The target is a SnoaL-like protein from Actinomycetes: MTEPAASPRLTESLLPYHEVHRIHDAYAELLDGGEHERWLELFTADATLTVGKEVYSGQDGIRRFLAARKPHAGRHLTGPPIFVAGTIDHCLVQANFLALQYTDTGLVVKATGRYHDELRIDGGRWRIAARTVRIGGKP

The starting nanobody, numbered sequentially along its chain, is: QVQLVESGGGLVQVGGSLRLSCVVSGSVDSFYLMGWYRQAPGKRREMVADIYKSGYTNYAGSVKGRFTISRDNAKKTSYLQMNNVKPEDTGVYYCRLVSFGDYWGQGTQVTVSS

The two are predicted to dock like this:
Amino acid sequence: MTEPAASPRLTESLLPYHEVHRIHDAYAELLDGGEHERWLELFTADATLTVGKEVYSGQDGIRRFLAARKPHAGRHLTGPPIFVAGTIDHCLVQANFLALQYTDTGLVVKATGRYHDELRIDGGRWRIAARTVRIGGKP
Amino acid sequence: QVQLVESGGGLVQVGGSLRLSCVVSGSVDSFYLMGWYRQAPGKRREMVADIYKSGYTNYAGSVKGRFTISRDNAKKTSYLQMNNVKPEDTGVYYCRLVSFGDYWGQGTQVTVSS
Repeated sequence: MTEPAASPRLTESLLPYHEVHRIHDAYAELLDGGEHERWLELFTADATLTVGKEVYSGQDGIRRFLAARKPHAGRHLTGPPIFVAGTIDHCLVQANFLALQYTDTGLVVKATGRYHDELRIDGGRWRIAARTVRIGGKP
Repeated sequence: QVQLVESGGGLVQVGGSLRLSCVVSGSVDSFYLMGWYRQAPGKRREMVADIYKSGYTNYAGSVKGRFTISRDNAKKTSYLQMNNVKPEDTGVYYCRLVSFGDYWGQGTQVTVSS
């Protein structure tokens, strides 16, 4: 497969909003619901997931992220994607998120942050090639 | 404060080579994308090349095979190697960094002469 020499720039009307929303919604729902094998399918085989200082590389590394998580009742809400750069088959997207936790006394905000996603078409589907989770962060 | 400073611009003969550098000063968490854009007089700014955190590179068709983008994260620097330059490569070249914010340099002039 030849690398495109000058892939068309995405216009706002042609942005892959549907696919990015699918991935963002699926990421949150599958992770929160414990559907880990389906969640892993959202990533490319060589993907990286960076959370704070920790880097989880490839499928095996990303499984280590899952193994390190503690069970808890929670929800991730992801705000609208912002397209920063891209071509027809590769893009850089960011989105704010809230991590919520159910407690005995109510629903609380456990964390706020931003995802920085590199997405690409892989095997005919958009997948996450790299996600960096930046937790908190005053400018 | 994050600042980007381009250097290496100037006059170059058709068919010649030039290397542009962009040094990032200030604190950044990550280099999600580093890129080079250019603007000729009376034209819109266009992407020339960029490099993503993953190492994926992308080039405008008019420069592919002649220009190479690279980076040195330890030096907080991106480079644009311009080989076999053509008159249409003349313009102001701007460095871009996508980190927490989206940052641009002041630009450096490249002029290709016959």

All structures and binding effects here are inferred by computation rather than observed.

Could you tell me whether the binder swap Asn58Leu tends to improve or spoil binding?

It is predicted to spoil it. The CDR2 asparagine only grazes the target's Thr87, whereas leucine rests against it. Closer contact brings no benefit, perhaps because this spot prefers a polar side chain. The starting design is kept.

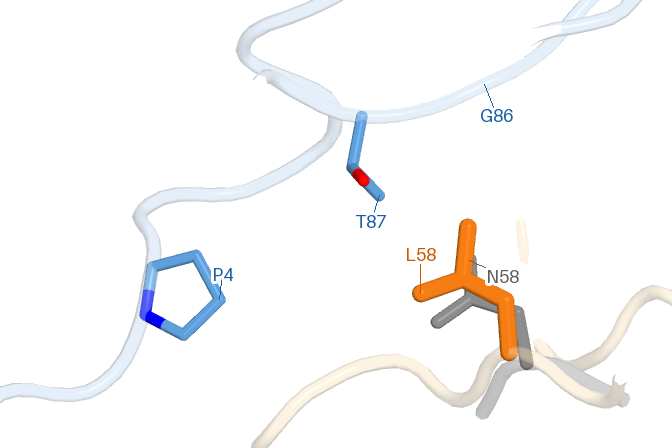
Asn58Leu beside target Gly86 and Thr87, with the old side chain gray, the new one orange and target residues blue. In every panel, a dashed line is a polar contact in that particular model; only those that persist from model to model count as bonds in the text.

Suppose Asp29Met were present. Would the nanobody become a poorer binder?

Yes, a poorer one in the prediction, so the swap is dropped. The CDR1 aspartate forms a salt bridge with target Arg134, while methionine finds no lasting partner. The pose shifts, and binder Phe100 leaves target Arg114 and meets His116. This rearrangement may matter more than the salt bridge itself.

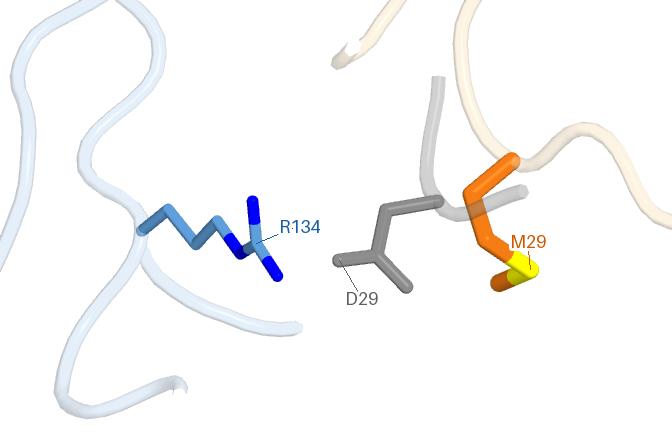
Asp29Met with target Arg134.

How is binding affected by Lys53Asp?

Very negatively, according to the prediction. The CDR2 lysine hydrogen-bonds to target Thr132, but the mutant cannot be placed reliably on the target. One possible cause is repulsion between the new carboxylate and the target's nearby Glu118. Lysine stays.

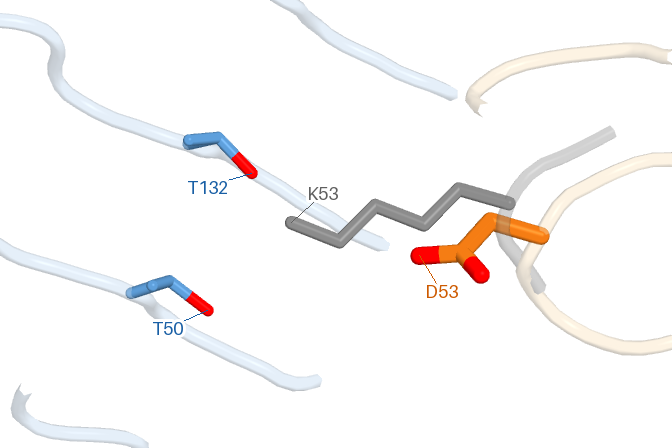
Lys53Asp with target Thr50 and Thr132.

How does Ser54Thr change binding?

It boosts predicted binding. The CDR2 serine hydrogen-bonds to target Glu118 through both backbone and side chain. Threonine preserves those bonds and also nestles against the glutamate as the pose shifts. Its extra methyl group probably tightens the fit without sacrificing the hydroxyl. This mutant becomes the best design so far.

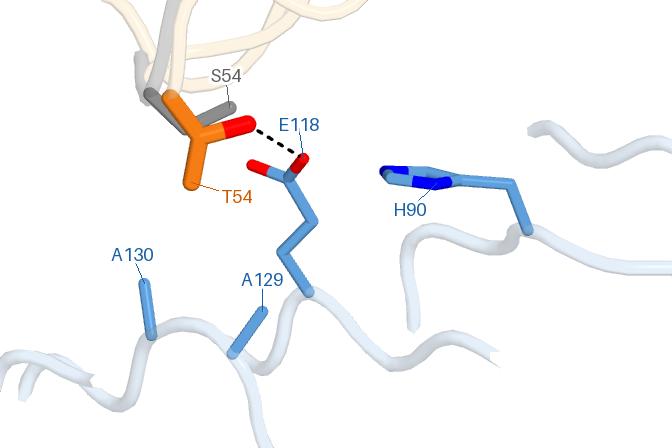
Ser54Thr with target His90, Glu118, Ala129 and Ala130.

Say Tyr32Leu is added to that design. Gain, loss, or no real change in binding?

A predicted gain. The CDR1 tyrosine lies against target Leu92, His116 and Thr132, and leucine gives up the Leu92 contact. Elsewhere, hydrogen bonds appear from binder Lys53 to target Thr50 and from the backbone of binder Ser99 to target His116. The smaller side chain may let neighboring loops settle onto the target's strands. The best design so far now carries Ser54Thr and Tyr32Leu.

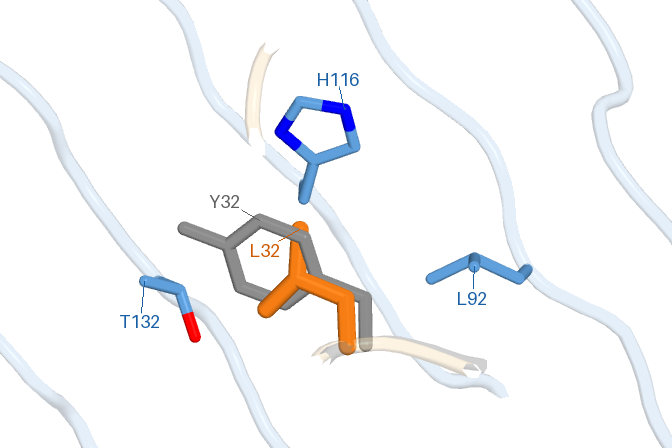
Tyr32Leu with target Leu92, His116 and Thr132.

Would you say Ser99Arg tends to improve or spoil binding?

It spoils predicted binding badly and is discarded. The CDR3 serine's backbone bonds to target His116, which arginine hardly reaches. Binder Leu32 picks up target Leu92, but binder Asp29 loses its salt bridge and Phe100 its backbone bond to target Arg114. A long, positive side chain may sit poorly in a loop facing the target's arginines.

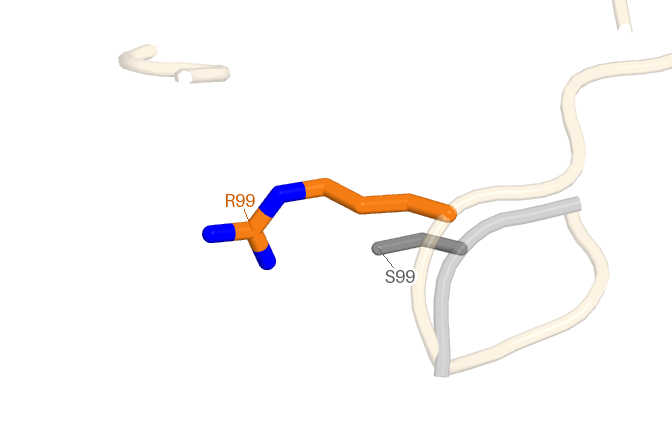
Ser99Arg, with no target residue near enough to be drawn.

If Tyr56Met were present, would the best design so far become a poorer binder?

Yes, it is expected to be poorer, so tyrosine remains. Either CDR2 residue leans on target His90. With methionine, however, binder Tyr52 loses touch with target Cys91, and binder Ser99 no longer bonds to target His116. A flat ring may brace against the histidine better than a flexible chain does.

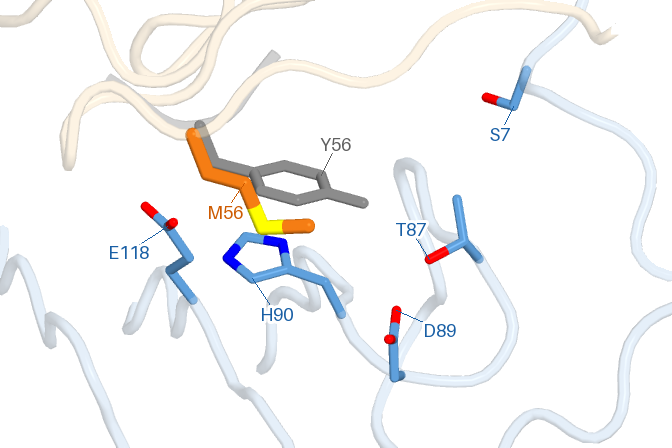
Tyr56Met with target Thr87, Asp89 and His90.

How is binding affected by Lys53Leu?

It isn't, really, in the prediction. Lysine's hydrogen bonds to target Thr50 and Thr132 give way to a bond from the leucine's backbone to target Glu118. Positive charge therefore seems dispensable here, which suggests that aspartate's trouble lies in what it introduces. The swap is not carried forward.

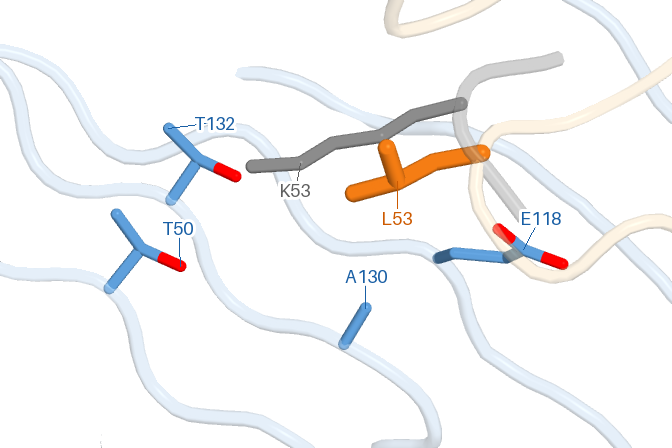
Lys53Leu with target Thr50, Glu118, Ala130 and Thr132.

Briefly, what does Tyr56Phe do to binding?

It leaves predicted binding as is. Phenylalanine sits against target His90 as tyrosine does. Taken with the methionine mutant, this suggests that the ring matters and its hydroxyl adds little. The best design so far keeps tyrosine.

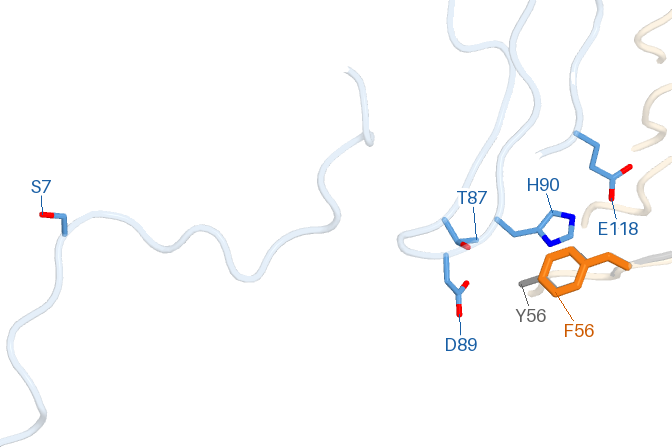
Tyr56Phe with target Thr87, Asp89 and His90.

Say Asn58Gln is built into the binder. Gain, loss, or no real change?

No real change is predicted. In the best design so far, the asparagine already rests on target Thr87. The longer glutamine keeps that contact and adds hydrogen bonds to Thr87 and the backbone of target His90. These may only repay the cost of shedding water and ordering a longer side chain. Asparagine stays.

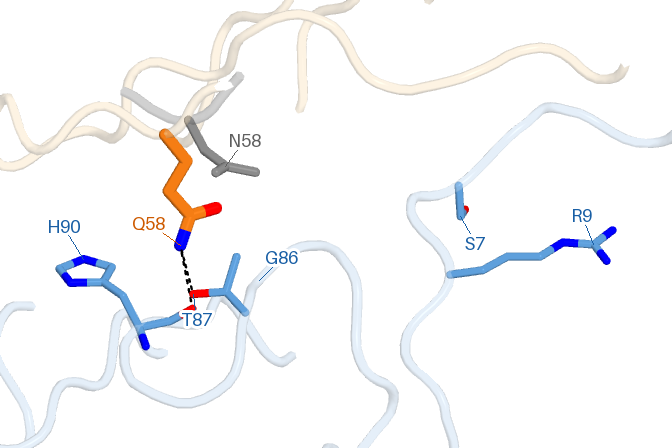
Asn58Gln with target Gly86, Thr87 and His90.

Could you tell me whether Phe100Asp tends to improve or spoil binding?

As modelled, it seems to do neither, and it is not adopted. The CDR3 phenylalanine lies across target His116, Thr132 and Arg134, with its backbone bonded to Arg114. Aspartate retains only the Arg134 contact, the pose moves, and binder Ser99 loses its bond to target His116. Attraction to the nearby target arginines might compensate, although no salt bridge appears.

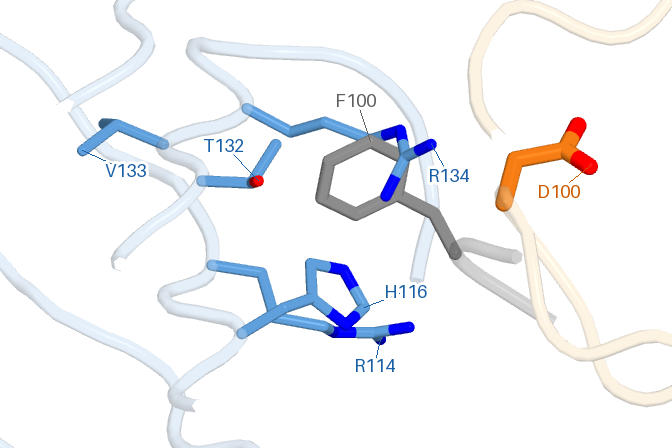
Phe100Asp with target Arg114, His116, Thr132 and Arg134.

Suppose the nanobody carried Ser30Pro. Would it bind more poorly?

No, it is predicted to bind about as well as before. Both serine and proline merely brush target Thr132 from CDR1. Binder Asp29 loses its salt bridge and binder Ser99 its backbone bond, suggesting that neither is essential. Serine is retained.

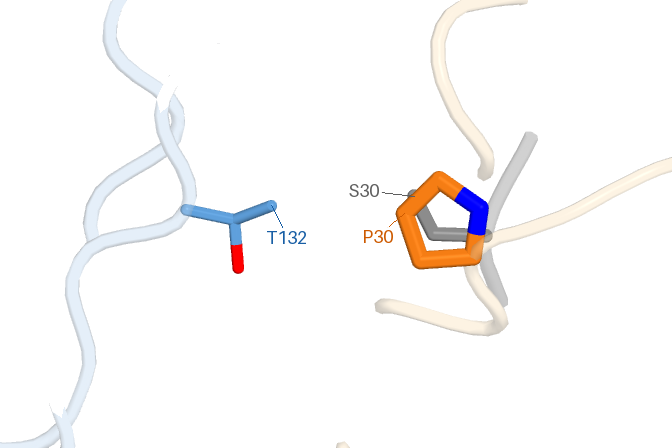
Ser30Pro with target Thr132.

How does binding respond to Thr54Ile?

Very negatively in the prediction, so threonine stays. Threonine fits against target Glu118 and bonds to it through backbone and hydroxyl, whereas the mutant has no dependable pose. Isoleucine is similarly branched but lacks the hydroxyl shared by serine and threonine, so that group's bond to the carboxylate is probably central.

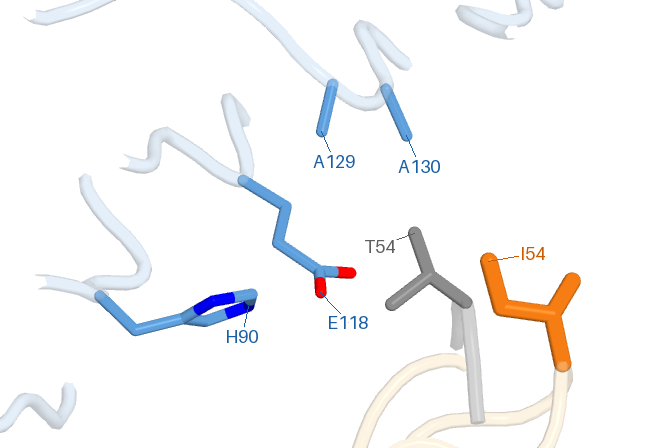
Thr54Ile laid onto the earlier design's pose, with target His90, Glu118, Ala129 and Ala130.

In short, how does Val98Ile change binding?

It erodes predicted binding and is set aside. Both CDR3 residues contact the target's hydrophobic Val84 and Leu92. With isoleucine, though, binder Arg96 loses its hydrogen bond to the Val84 backbone, and binder Tyr52 parts from target Cys91. The extra bulk may wedge open an already snug fit.

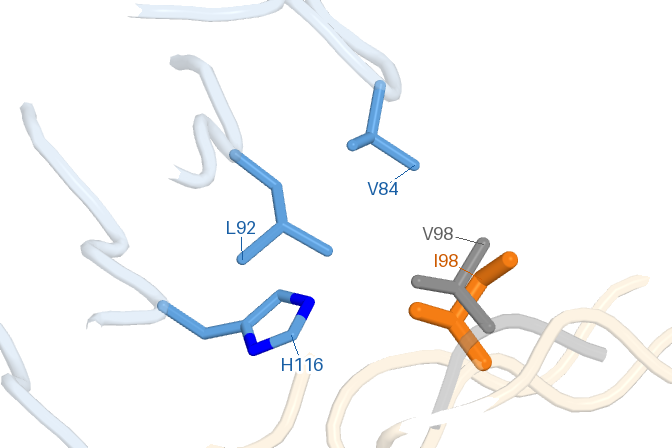
Val98Ile with target Val84, Leu92 and His116.

Say Phe100Val goes into the binder. Gain, loss, or no real change?

A predicted loss. Valine holds on to target Arg134 but not Arg114, His116 or Thr132. Binder Ser30 gains a hydrogen bond to target Arg134, while binder Leu32 leaves target Thr132 and binder Ser99 loses its backbone bond. Valine may suffer from having neither the ring's reach nor aspartate's charge. Phenylalanine remains.

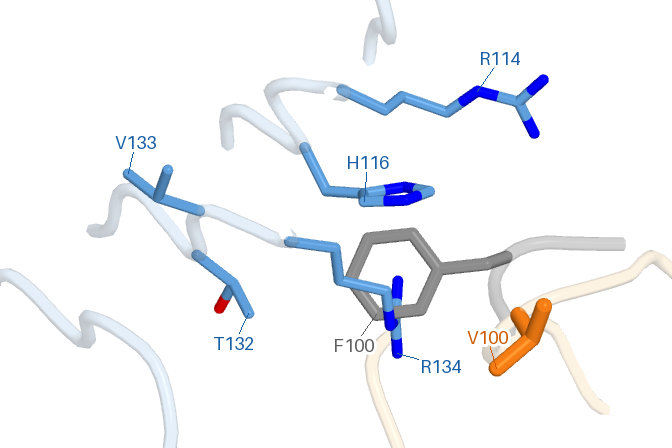
Phe100Val with target Arg114, His116, Thr132 and Arg134.

Would you say Phe100Leu tends to improve or spoil binding?

It tends to spoil computed binding, and is dropped. Leucine preserves the backbone bond to target Arg114 and the contact with Arg134, but no longer covers His116 and Thr132. Binder Leu32 and Ser99 suffer the same losses as with valine. Hydrophobicity alone apparently cannot replace the ring.

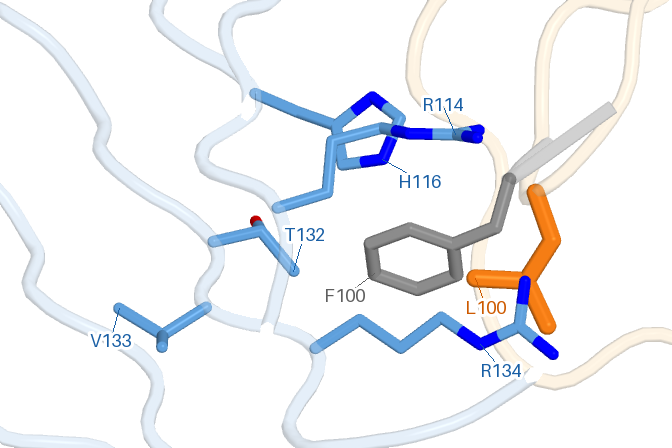
Phe100Leu with target Arg114, His116, Thr132 and Arg134.

Suppose Asp29Ser were present. Would this be a poorer binder?

No, about as good as before, by prediction. Serine makes no persistent target contact, so the salt bridge to target Arg134 disappears, and binder Ser99's backbone bond goes too. The bridge looks expendable, pointing to bulk or hydrophobicity as methionine's problem at this position. The best design so far keeps aspartate.

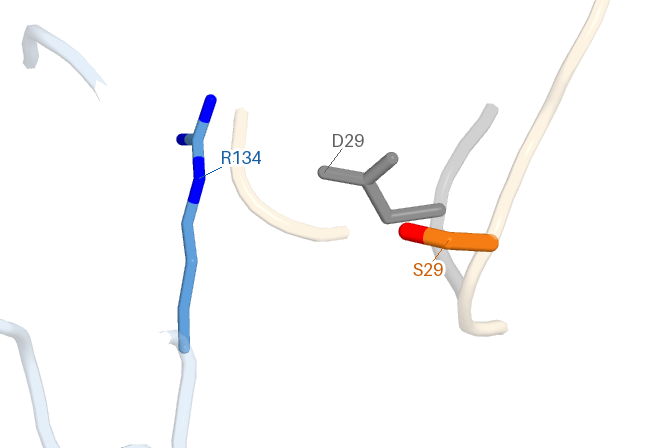
Asp29Ser with target Arg134.

How is binding affected by Arg96Asn?

Negatively, with a large predicted drop, so arginine stays. The CDR3 arginine hydrogen-bonds to the backbone of target Val84, while asparagine bonds to target Arg9 in a shifted pose. Binder Val98 leaves target Leu92, and binder Ser99 and Phe100 lose their backbone bonds. Arginine's long reach probably holds the whole loop in place.

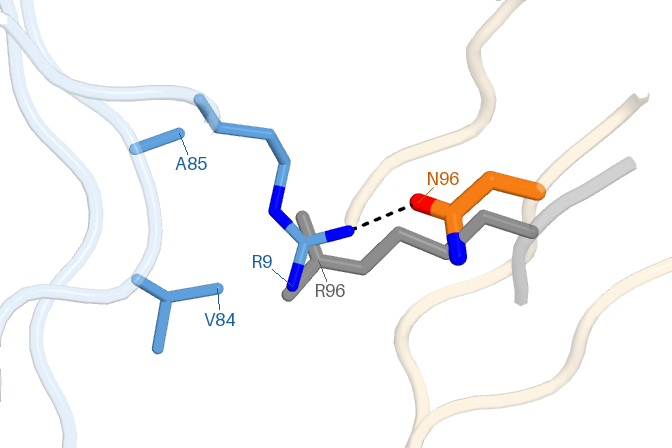
Arg96Asn with target Arg9, Val84 and Ala85.

Which design is best overall?

The one carrying Tyr32Leu and Ser54Thr has a confidently modelled interface and is predicted to bind far better than the starting nanobody: QVQLVESGGGLVQVGGSLRLSCVVSGSVDSFLLMGWYRQAPGKRREMVADIYKTGYTNYAGSVKGRFTISRDNAKKTSYLQMNNVKPEDTGVYYCRLVSFGDYWGQGTQVTVSS

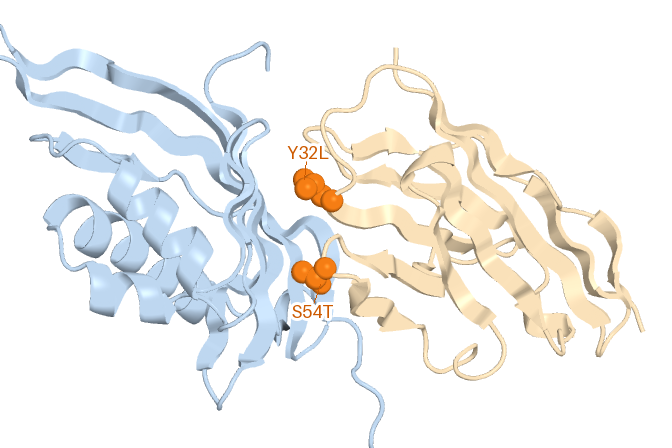
The final complex, with the target pale blue, the binder pale orange and the Tyr32Leu and Ser54Thr side chains as orange spheres.

What does this target want from a binder?

The predictions favor loops that fit closely against its strands. In CDR2, that means a hydroxyl at binder position 54 for target Glu118, preferably threonine, and an aromatic ring at 56 against target His90, with a polar residue at 58. In CDR1, they prefer leucine to tyrosine at 32, against target His116 and Thr132. In CDR3, they favor arginine at 96 to reach the target's Val84 backbone, valine at 98 against target Val84 and Leu92, and serine over arginine at 99. Phenylalanine or aspartate serves at 100. Binder Leu33 and Tyr52 also contact target Leu92, but are untested.

The predictions argue most strongly against aspartate at binder position 53, losing the hydroxyl at 54, shortening 96 to asparagine and placing arginine at 99. They also disfavor methionine at 29 or 56, leucine at 58, extra bulk at 98, and valine or leucine at 100.